Designing a minibinder against a phage tail protein

The target is a phage tail protein from Actinomycetota, or possibly one domain of it.

Target sequence: MSDYRALGTDTIQPILTFRFSVALDGIGEFEATEVSGLGYEIEMIEDEIVGPSGSASLRKMPGHLDYDEIEITRPLSSDTTLWDWMKRLAVDGEDVNGVRSNGTIVLYDSAANPVAEWKFERSWPISYSVADLDISDASVVTETIKLTHEYLERTT

Starting binder, 66 residues: GLYPELLIGGRSFVLETANDDAEEYLRRARRQARRLPPRRRRLAERAIEVFGPRAREFADALRRAS

This is the structural model for those sequences.
Amino acid sequence: MSDYRALGTDTIQPILTFRFSVALDGIGEFEATEVSGLGYEIEMIEDEIVGPSGSASLRKMPGHLDYDEIEITRPLSSDTTLWDWMKRLAVDGEDVNGVRSNGTIVLYDSAANPVAEWKFERSWPISYSVADLDISDASVVTETIKLTHEYLERTT
Amino acid sequence: GLYPELLIGGRSFVLETANDDAEEYLRRARRQARRLPPRRRRLAERAIEVFGPRAREFADALRRAS
């Protein structure tokens, strides 16, 4: 796991354990301490059909996938990759279709072995935040980006 | 709808409209930071300093879009 210096901290730097790697096509690659929202639900829809006798009935069918938004948190550093991505939409006014990114997230165990991989598609940031969090015996400043997307697959 | 957010001591600070003043937003965040214990306060103040240029840039963009 990488030793990572958080911006704005005192001269004593905590050792942070990164559990995730994140790759975002055309945006960047980085490590994260927390990822959530790697999931989805299938909506149920109902459809009316008319049987041979003319009577109506309801048929239950799968509808849209309802993907959770992905949240990615890492210590704030001099790496502005996530802010730059958010800025393209929020400040520079770029069209969302031009900033969408396909991504890959890998989870590692404590021995730095990959244990799970997810791929997602056409993501773009819907929120960006900076927070002063108290982790263990040290406080760190973190940044969190929340992504919406259109496809999620666990590949391992 | 893309609103950068600053969380200081659990309190949220967000610019939402073209009328919001980035300097007042940052002053409110500094007041919240001063309520924290000294170690946490120093980190919160540094986060505000890092986030400040981003908040100002966003506020300028909101005014241009309005």

The site considered here comprises the target's strand from W124 to A131, a helical stretch from W83 to V91, and nearby loops carrying L76, D132, D134 and V141. All structures and outcomes below are computed, with no binding measurements behind them.

Each variant is made from, and compared with, the parent, meaning the best design so far. Residues belong to the binder unless marked as the target's. The first parent is the starting binder, which cannot be placed reliably on the target.

1. Is binding to the target enhanced by V50->A? Prediction: No, essentially unaltered. The substitution trims a hydrophobic side chain in helix 2. Neither design has a dependable pose, so contacts cannot be compared, and the parent stays.

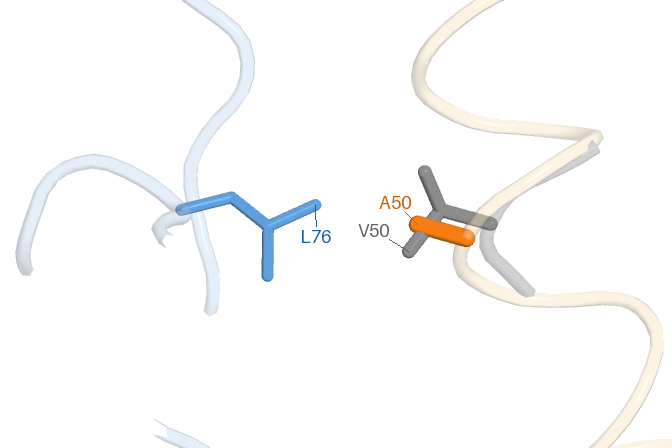
V50->A beside target L76, with the old side chain gray, the new one orange and target residues blue. The close-ups each come from a single predicted structure, whose polar contacts are dashed; some don't hold up in repeat predictions, and the text doesn't count them.

2. Does Y3->W + I8->H + R39->N + R54->Y bind the target more strongly? Prediction: No, it appears to bind more weakly. Strand 1 gains a larger ring and a polar side chain, while helix 2 loses positive charge. The pose remains uncertain, no single substitution can be blamed, and all are dropped.

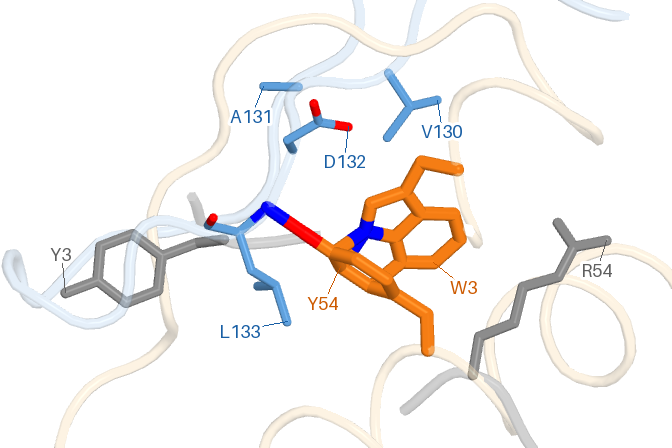
R54->Y and Y3->W near target V130, A131, D132 and L133, with the old binder laid onto the new pose.

3. Should Y3->F + L7->E + R39->E + A47->Q be considered a downgrade? Prediction: Yes, a downgrade, and the parent stays. Strand 1 loses a hydroxyl and gains an acid, while helix 2 takes a charge reversal and a longer polar side chain. Without a trustworthy pose, the cause is unresolved.

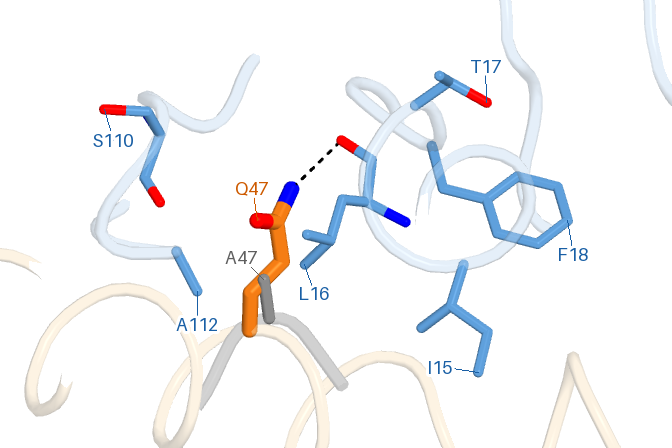
A47->Q near target I15 to F18, S110 and A112, with the old binder laid onto the new pose.

4. Would G1->V + I8->R bind any differently from the parent? Prediction: Yes, more weakly. The flexible N-terminal residue gains a branched side chain, and a hydrophobic position in strand 1 becomes charged. No reliable contacts separate these effects, and neither substitution is kept.

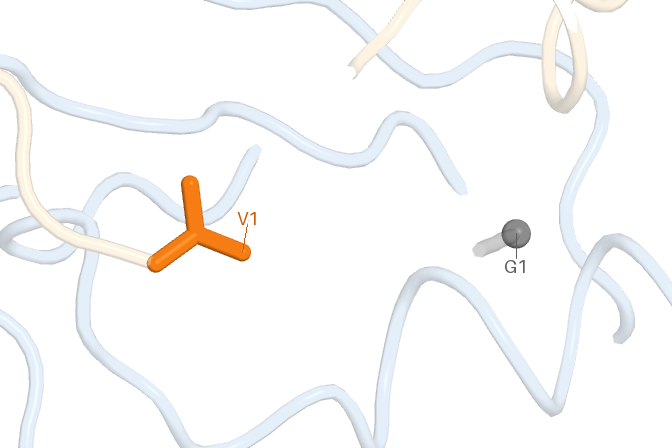
G1->V, with no target residue close enough to be drawn.

5. What is the binding consequence of L7->T? Prediction: Essentially unaltered binding. Threonine's branched side chain generally suits strands, but placing it in strand 1 does not settle this binder on the target. The parent is retained.

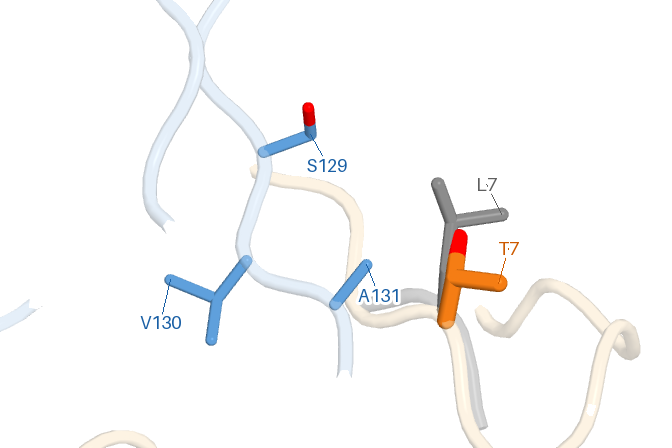
L7->T beside target S129, V130 and A131.

6. Does R39->H + R54->E enhance binding? Prediction: No, binding is diminished. Both substitutions remove positive charge from helix 2, and the second reverses it. The placement is too uncertain to tie the loss to a contact, and the variant is set aside.

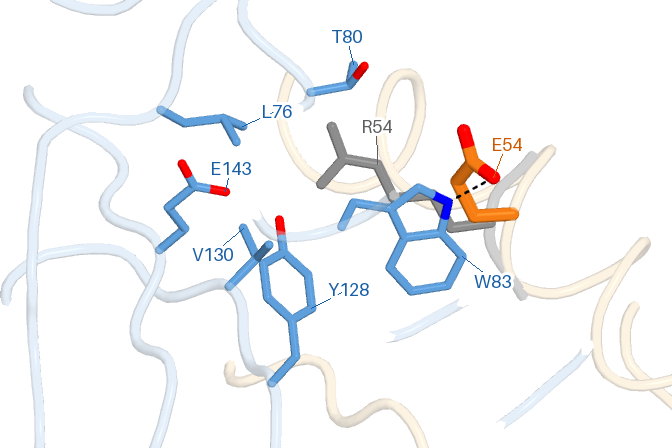
R54->E among target L76, T80, W83, Y128, V130 and E143.

7. Is L7->P + T17->P + R46->F + V50->A expected to bind more strongly? Prediction: No, it appears to bind more weakly. Prolines enter strand 1 and a loop, alongside the changes in helix 2. Proline may disturb the strand, but there is no credible pose to check this against. The parent stays.

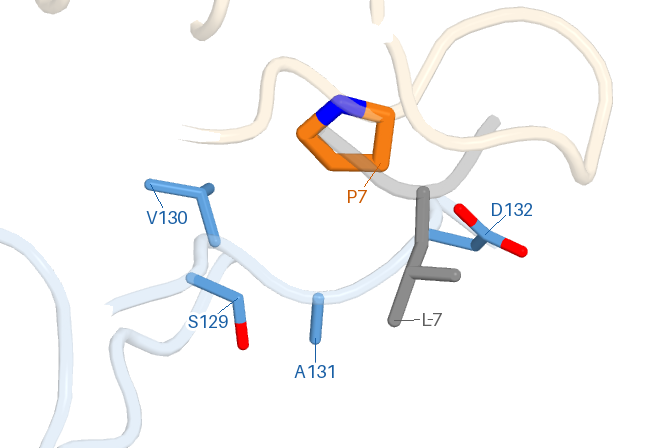
L7->P beside target S129, V130, A131 and D132.

8. Is L2->P + P4->L + R42->A + V50->L a downgrade from the parent? Prediction: No, a large upgrade, and it becomes the new parent. The binder now has a well-defined pose. P2, in the opening loop, rests on target L89, and L4, in strand 1, sits against target W83, M86 and Y128. In helix 2, L50 meets target L76, while A42 makes no lasting contact. Replacing P4 restores a backbone NH and adds a larger hydrophobic side chain, which plausibly helps strand 1 lie along the target's strand. The substitutions arrive together, however, so none can take sole credit.

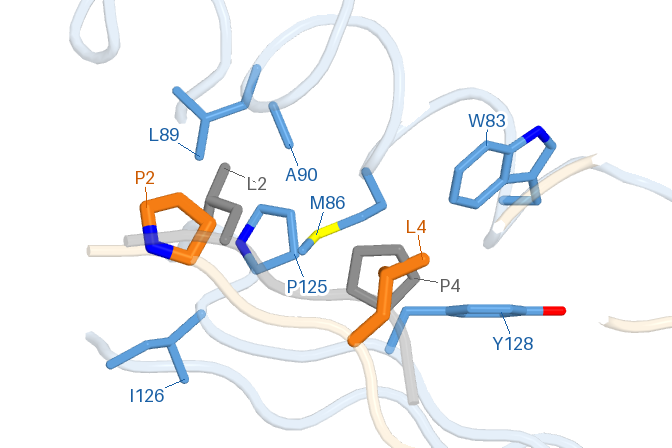
L2->P and P4->L among target W83, M86, L89, A90, P125, I126 and Y128.

9. Would E5->A + R54->N change how strongly the binder holds the target? Prediction: Yes, it binds far more weakly and is dropped. In strand 1, A5 keeps the backbone hydrogen bonds to target Y128 and V130 but loses the packing against target S129. In helix 2, R54 lies against target W83 and hydrogen-bonds to target Y128, whereas the shorter N54 both packs against and bonds to target W83. L50 also loses target L76. Reduced reach at either substituted position could be responsible.

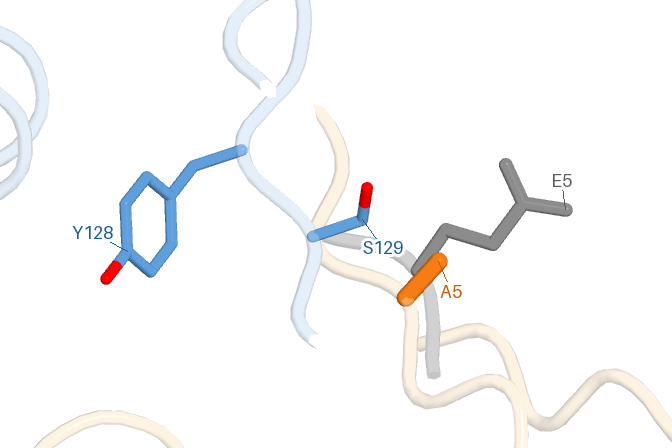
E5->A beside target Y128 and S129.

10. What does L50->A do to binding? Prediction: Binding is enhanced, and this variant becomes the parent. L50 in helix 2 presses against target L76, which alanine only grazes, and R40 loses its packing against target D132. These lost contacts do not explain a gain. Bulk seems unnecessary here, consistent with variant 1, and alanine may let the helix settle more comfortably than leucine does.

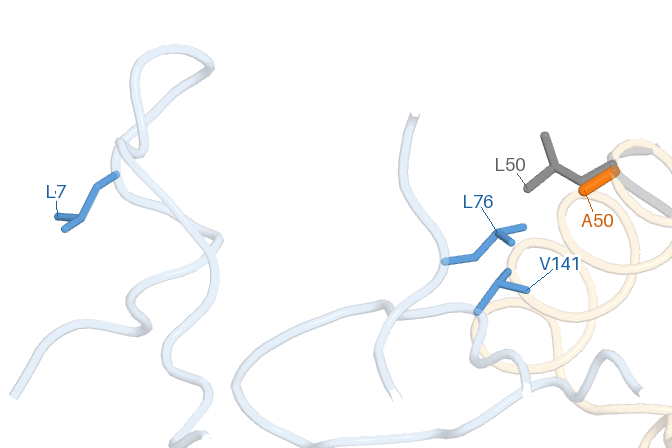
L50->A with target L7, L76 and V141.

11. Is binding enhanced by R54->V? Prediction: No, greatly diminished, so R54 stays. Valine touches target W83 and Y128, but its side chain cannot make arginine's hydrogen bond to the tyrosine. L4 also loses contact with target W83. This isolated substitution suggests that hydrophobic contact is not enough. Arginine can lie along an aromatic ring while donating a hydrogen bond from its tip, and its absence may also have hurt variant 9.

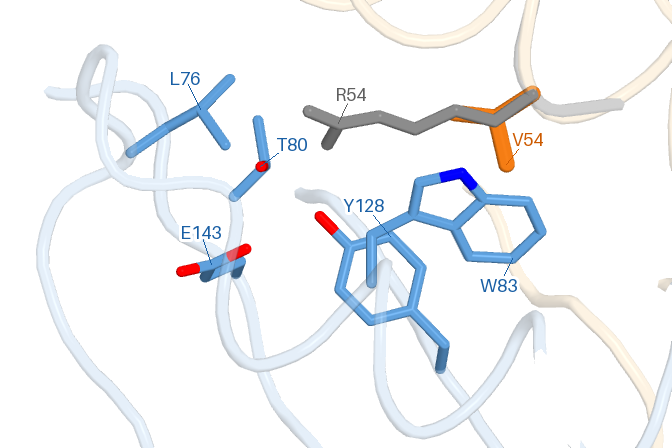
R54->V among target L76, T80, W83, Y128 and E143.

12. Does P2->K + E5->L + F51->W + R54->M bind more strongly? Prediction: No, it appears to bind far more weakly and is discarded. In the parent, P2 touches target L89, E5 pairs with the target's strand, F51 in helix 2 covers target V130, and R54 engages target W83 and Y128. The variant can no longer be placed with confidence. Charge near a hydrophobic patch, an oversized ring or the missing arginine could each contribute.

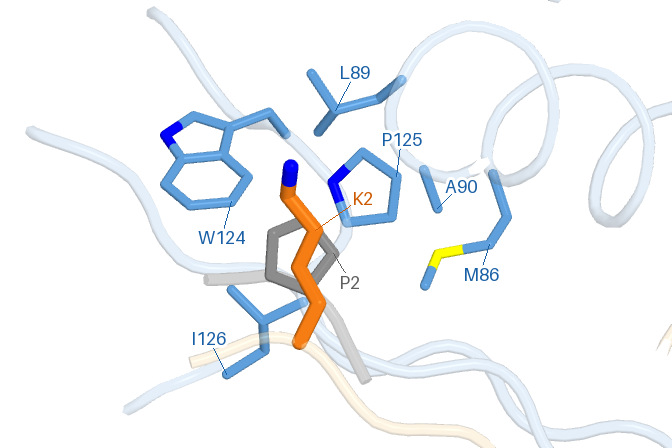
P2->K near target M86, L89, A90, W124, P125 and I126.

13. Should G1->S + L7->P count as a downgrade? Prediction: Yes, a large one, and the parent stays. Position 1 only brushes target I126 in either form. P7 still touches target A131 but lacks the backbone hydrogen bonds that L7 makes to target V130 and D132. The bonds from E5 to target V130 and from G9 to target D132 also go, as does L6's packing against target V130. New contacts from P2, Y3 and A47 to target A90, I126 and A131, respectively, do not compensate. Proline has no backbone NH and probably unzips this end of the strand pairing, although it is not tested alone.

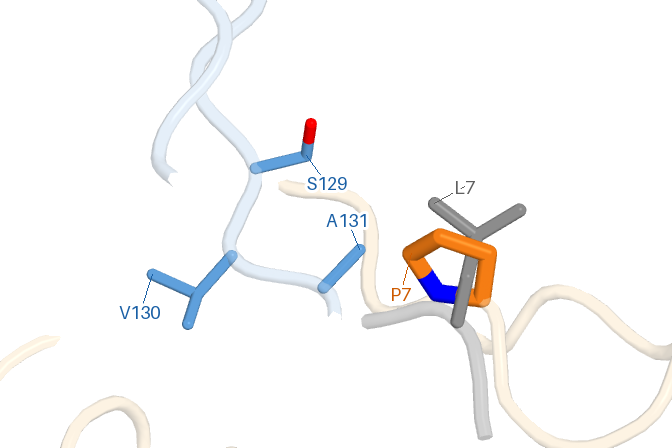
L7->P beside target S129, V130 and A131.

14. Would P2->L + L7->T bind any differently from the parent? Prediction: Yes, more strongly, and both substitutions are carried forward. Where P2 reaches only target L89, leucine spreads across target L89, A90, W124 and I126. T7 preserves the backbone bonds to target V130 and D132 and the contact with target A131. E57 loses its salt bridge to target K87. Fuller coverage of the hydrophobic patch is a plausible source of the gain, but threonine may contribute, since its neutral result in variant 5 comes from a binder with no settled pose.

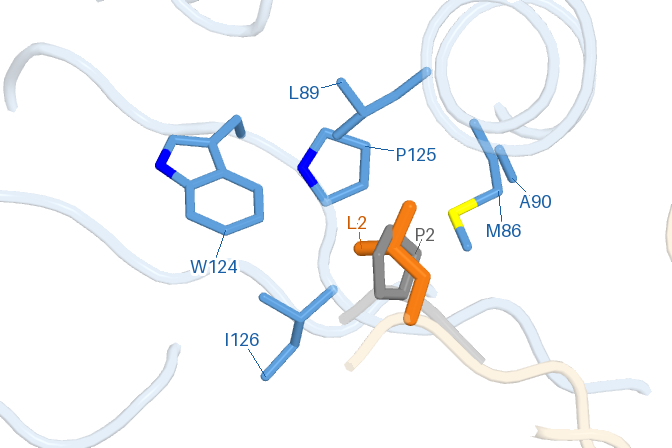
P2->L near target M86, L89, A90, W124, P125 and I126.

15. How does I8->K affect binding? Prediction: Binding is greatly reduced, so I8 stays. This strand 1 isoleucine lies against target D132. Lysine might seem a natural partner for that acid, yet the variant has no reliable pose. The position may depend on isoleucine's hydrophobic, strand-favoring shape, an inference consistent with variants 2 and 4, which carry histidine and arginine here.

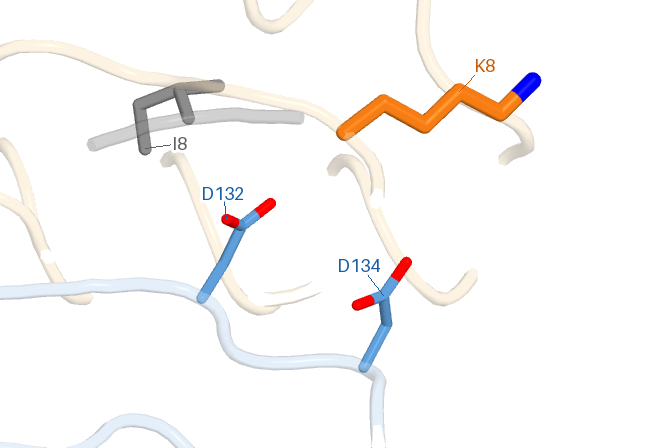
I8->K near target D132 and D134, with the variant laid onto the earlier design's pose.

16. Is binding enhanced by R31->E + E49->D? Prediction: No, essentially unaltered, and the parent stays. Neither position 31 in helix 1 nor position 49 in helix 2 holds a consistent target contact before or after, which probably explains why even a charge reversal is tolerated.

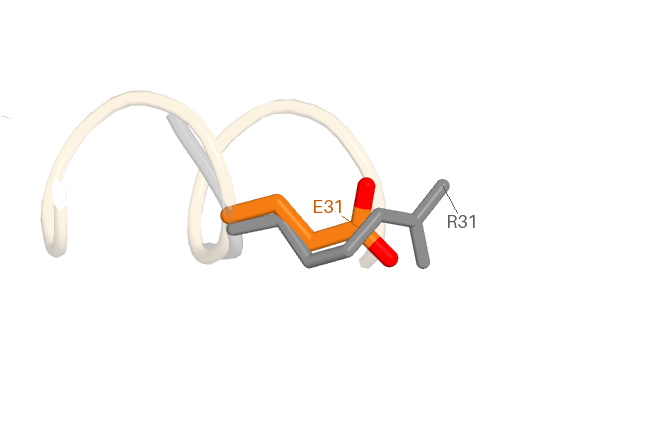
R31->E, with no target residue close enough to be drawn.

The best design overall is variant 14, which has a confidently modelled interface and is predicted to bind far better than the start. Its net substitutions are P4->L + L7->T + R42->A + V50->A, with position 2 back at its original leucine.

Final sequence: GLYLELTIGGRSFVLETANDDAEEYLRRARRQARRLPPRRRALAERAIEAFGPRAREFADALRRAS

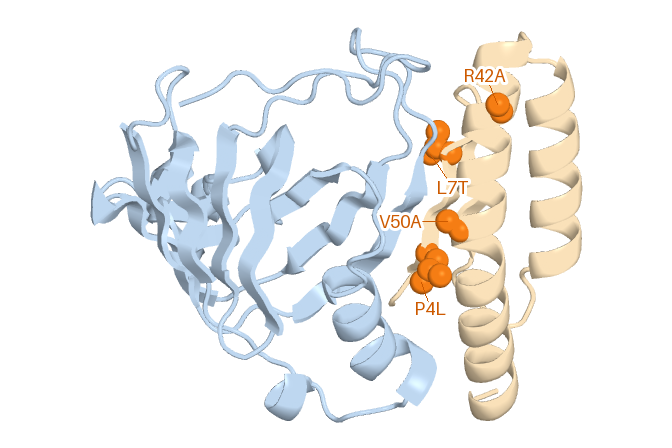
The whole final complex, with the target pale blue, the binder pale orange and side chains that differ from the start as orange spheres.

For this target, the predictions favor a binder strand whose backbone pairs with target I126, Y128, V130 and D132 through positions 3, 5 and 7, extended by a bond from G9. Leucine and threonine both maintain the pairing at position 7. Hydrophobic side chains accompany it: L2 in the patch around target L89 and W124, L4 on target W83, L6 on target V130 and I8 against target D132.

In helix 2, the predictions favor arginine at 54, to engage target W83 and Y128, and alanine over leucine at 50. The modelled interface also places F51 on target V130, L43, R46 and A47 on target V141, and R40 in a salt bridge with target D134, although none of these is tested alone. The changes to avoid appear to be proline within the pairing strand, positive charge at position 8 and replacement of R54.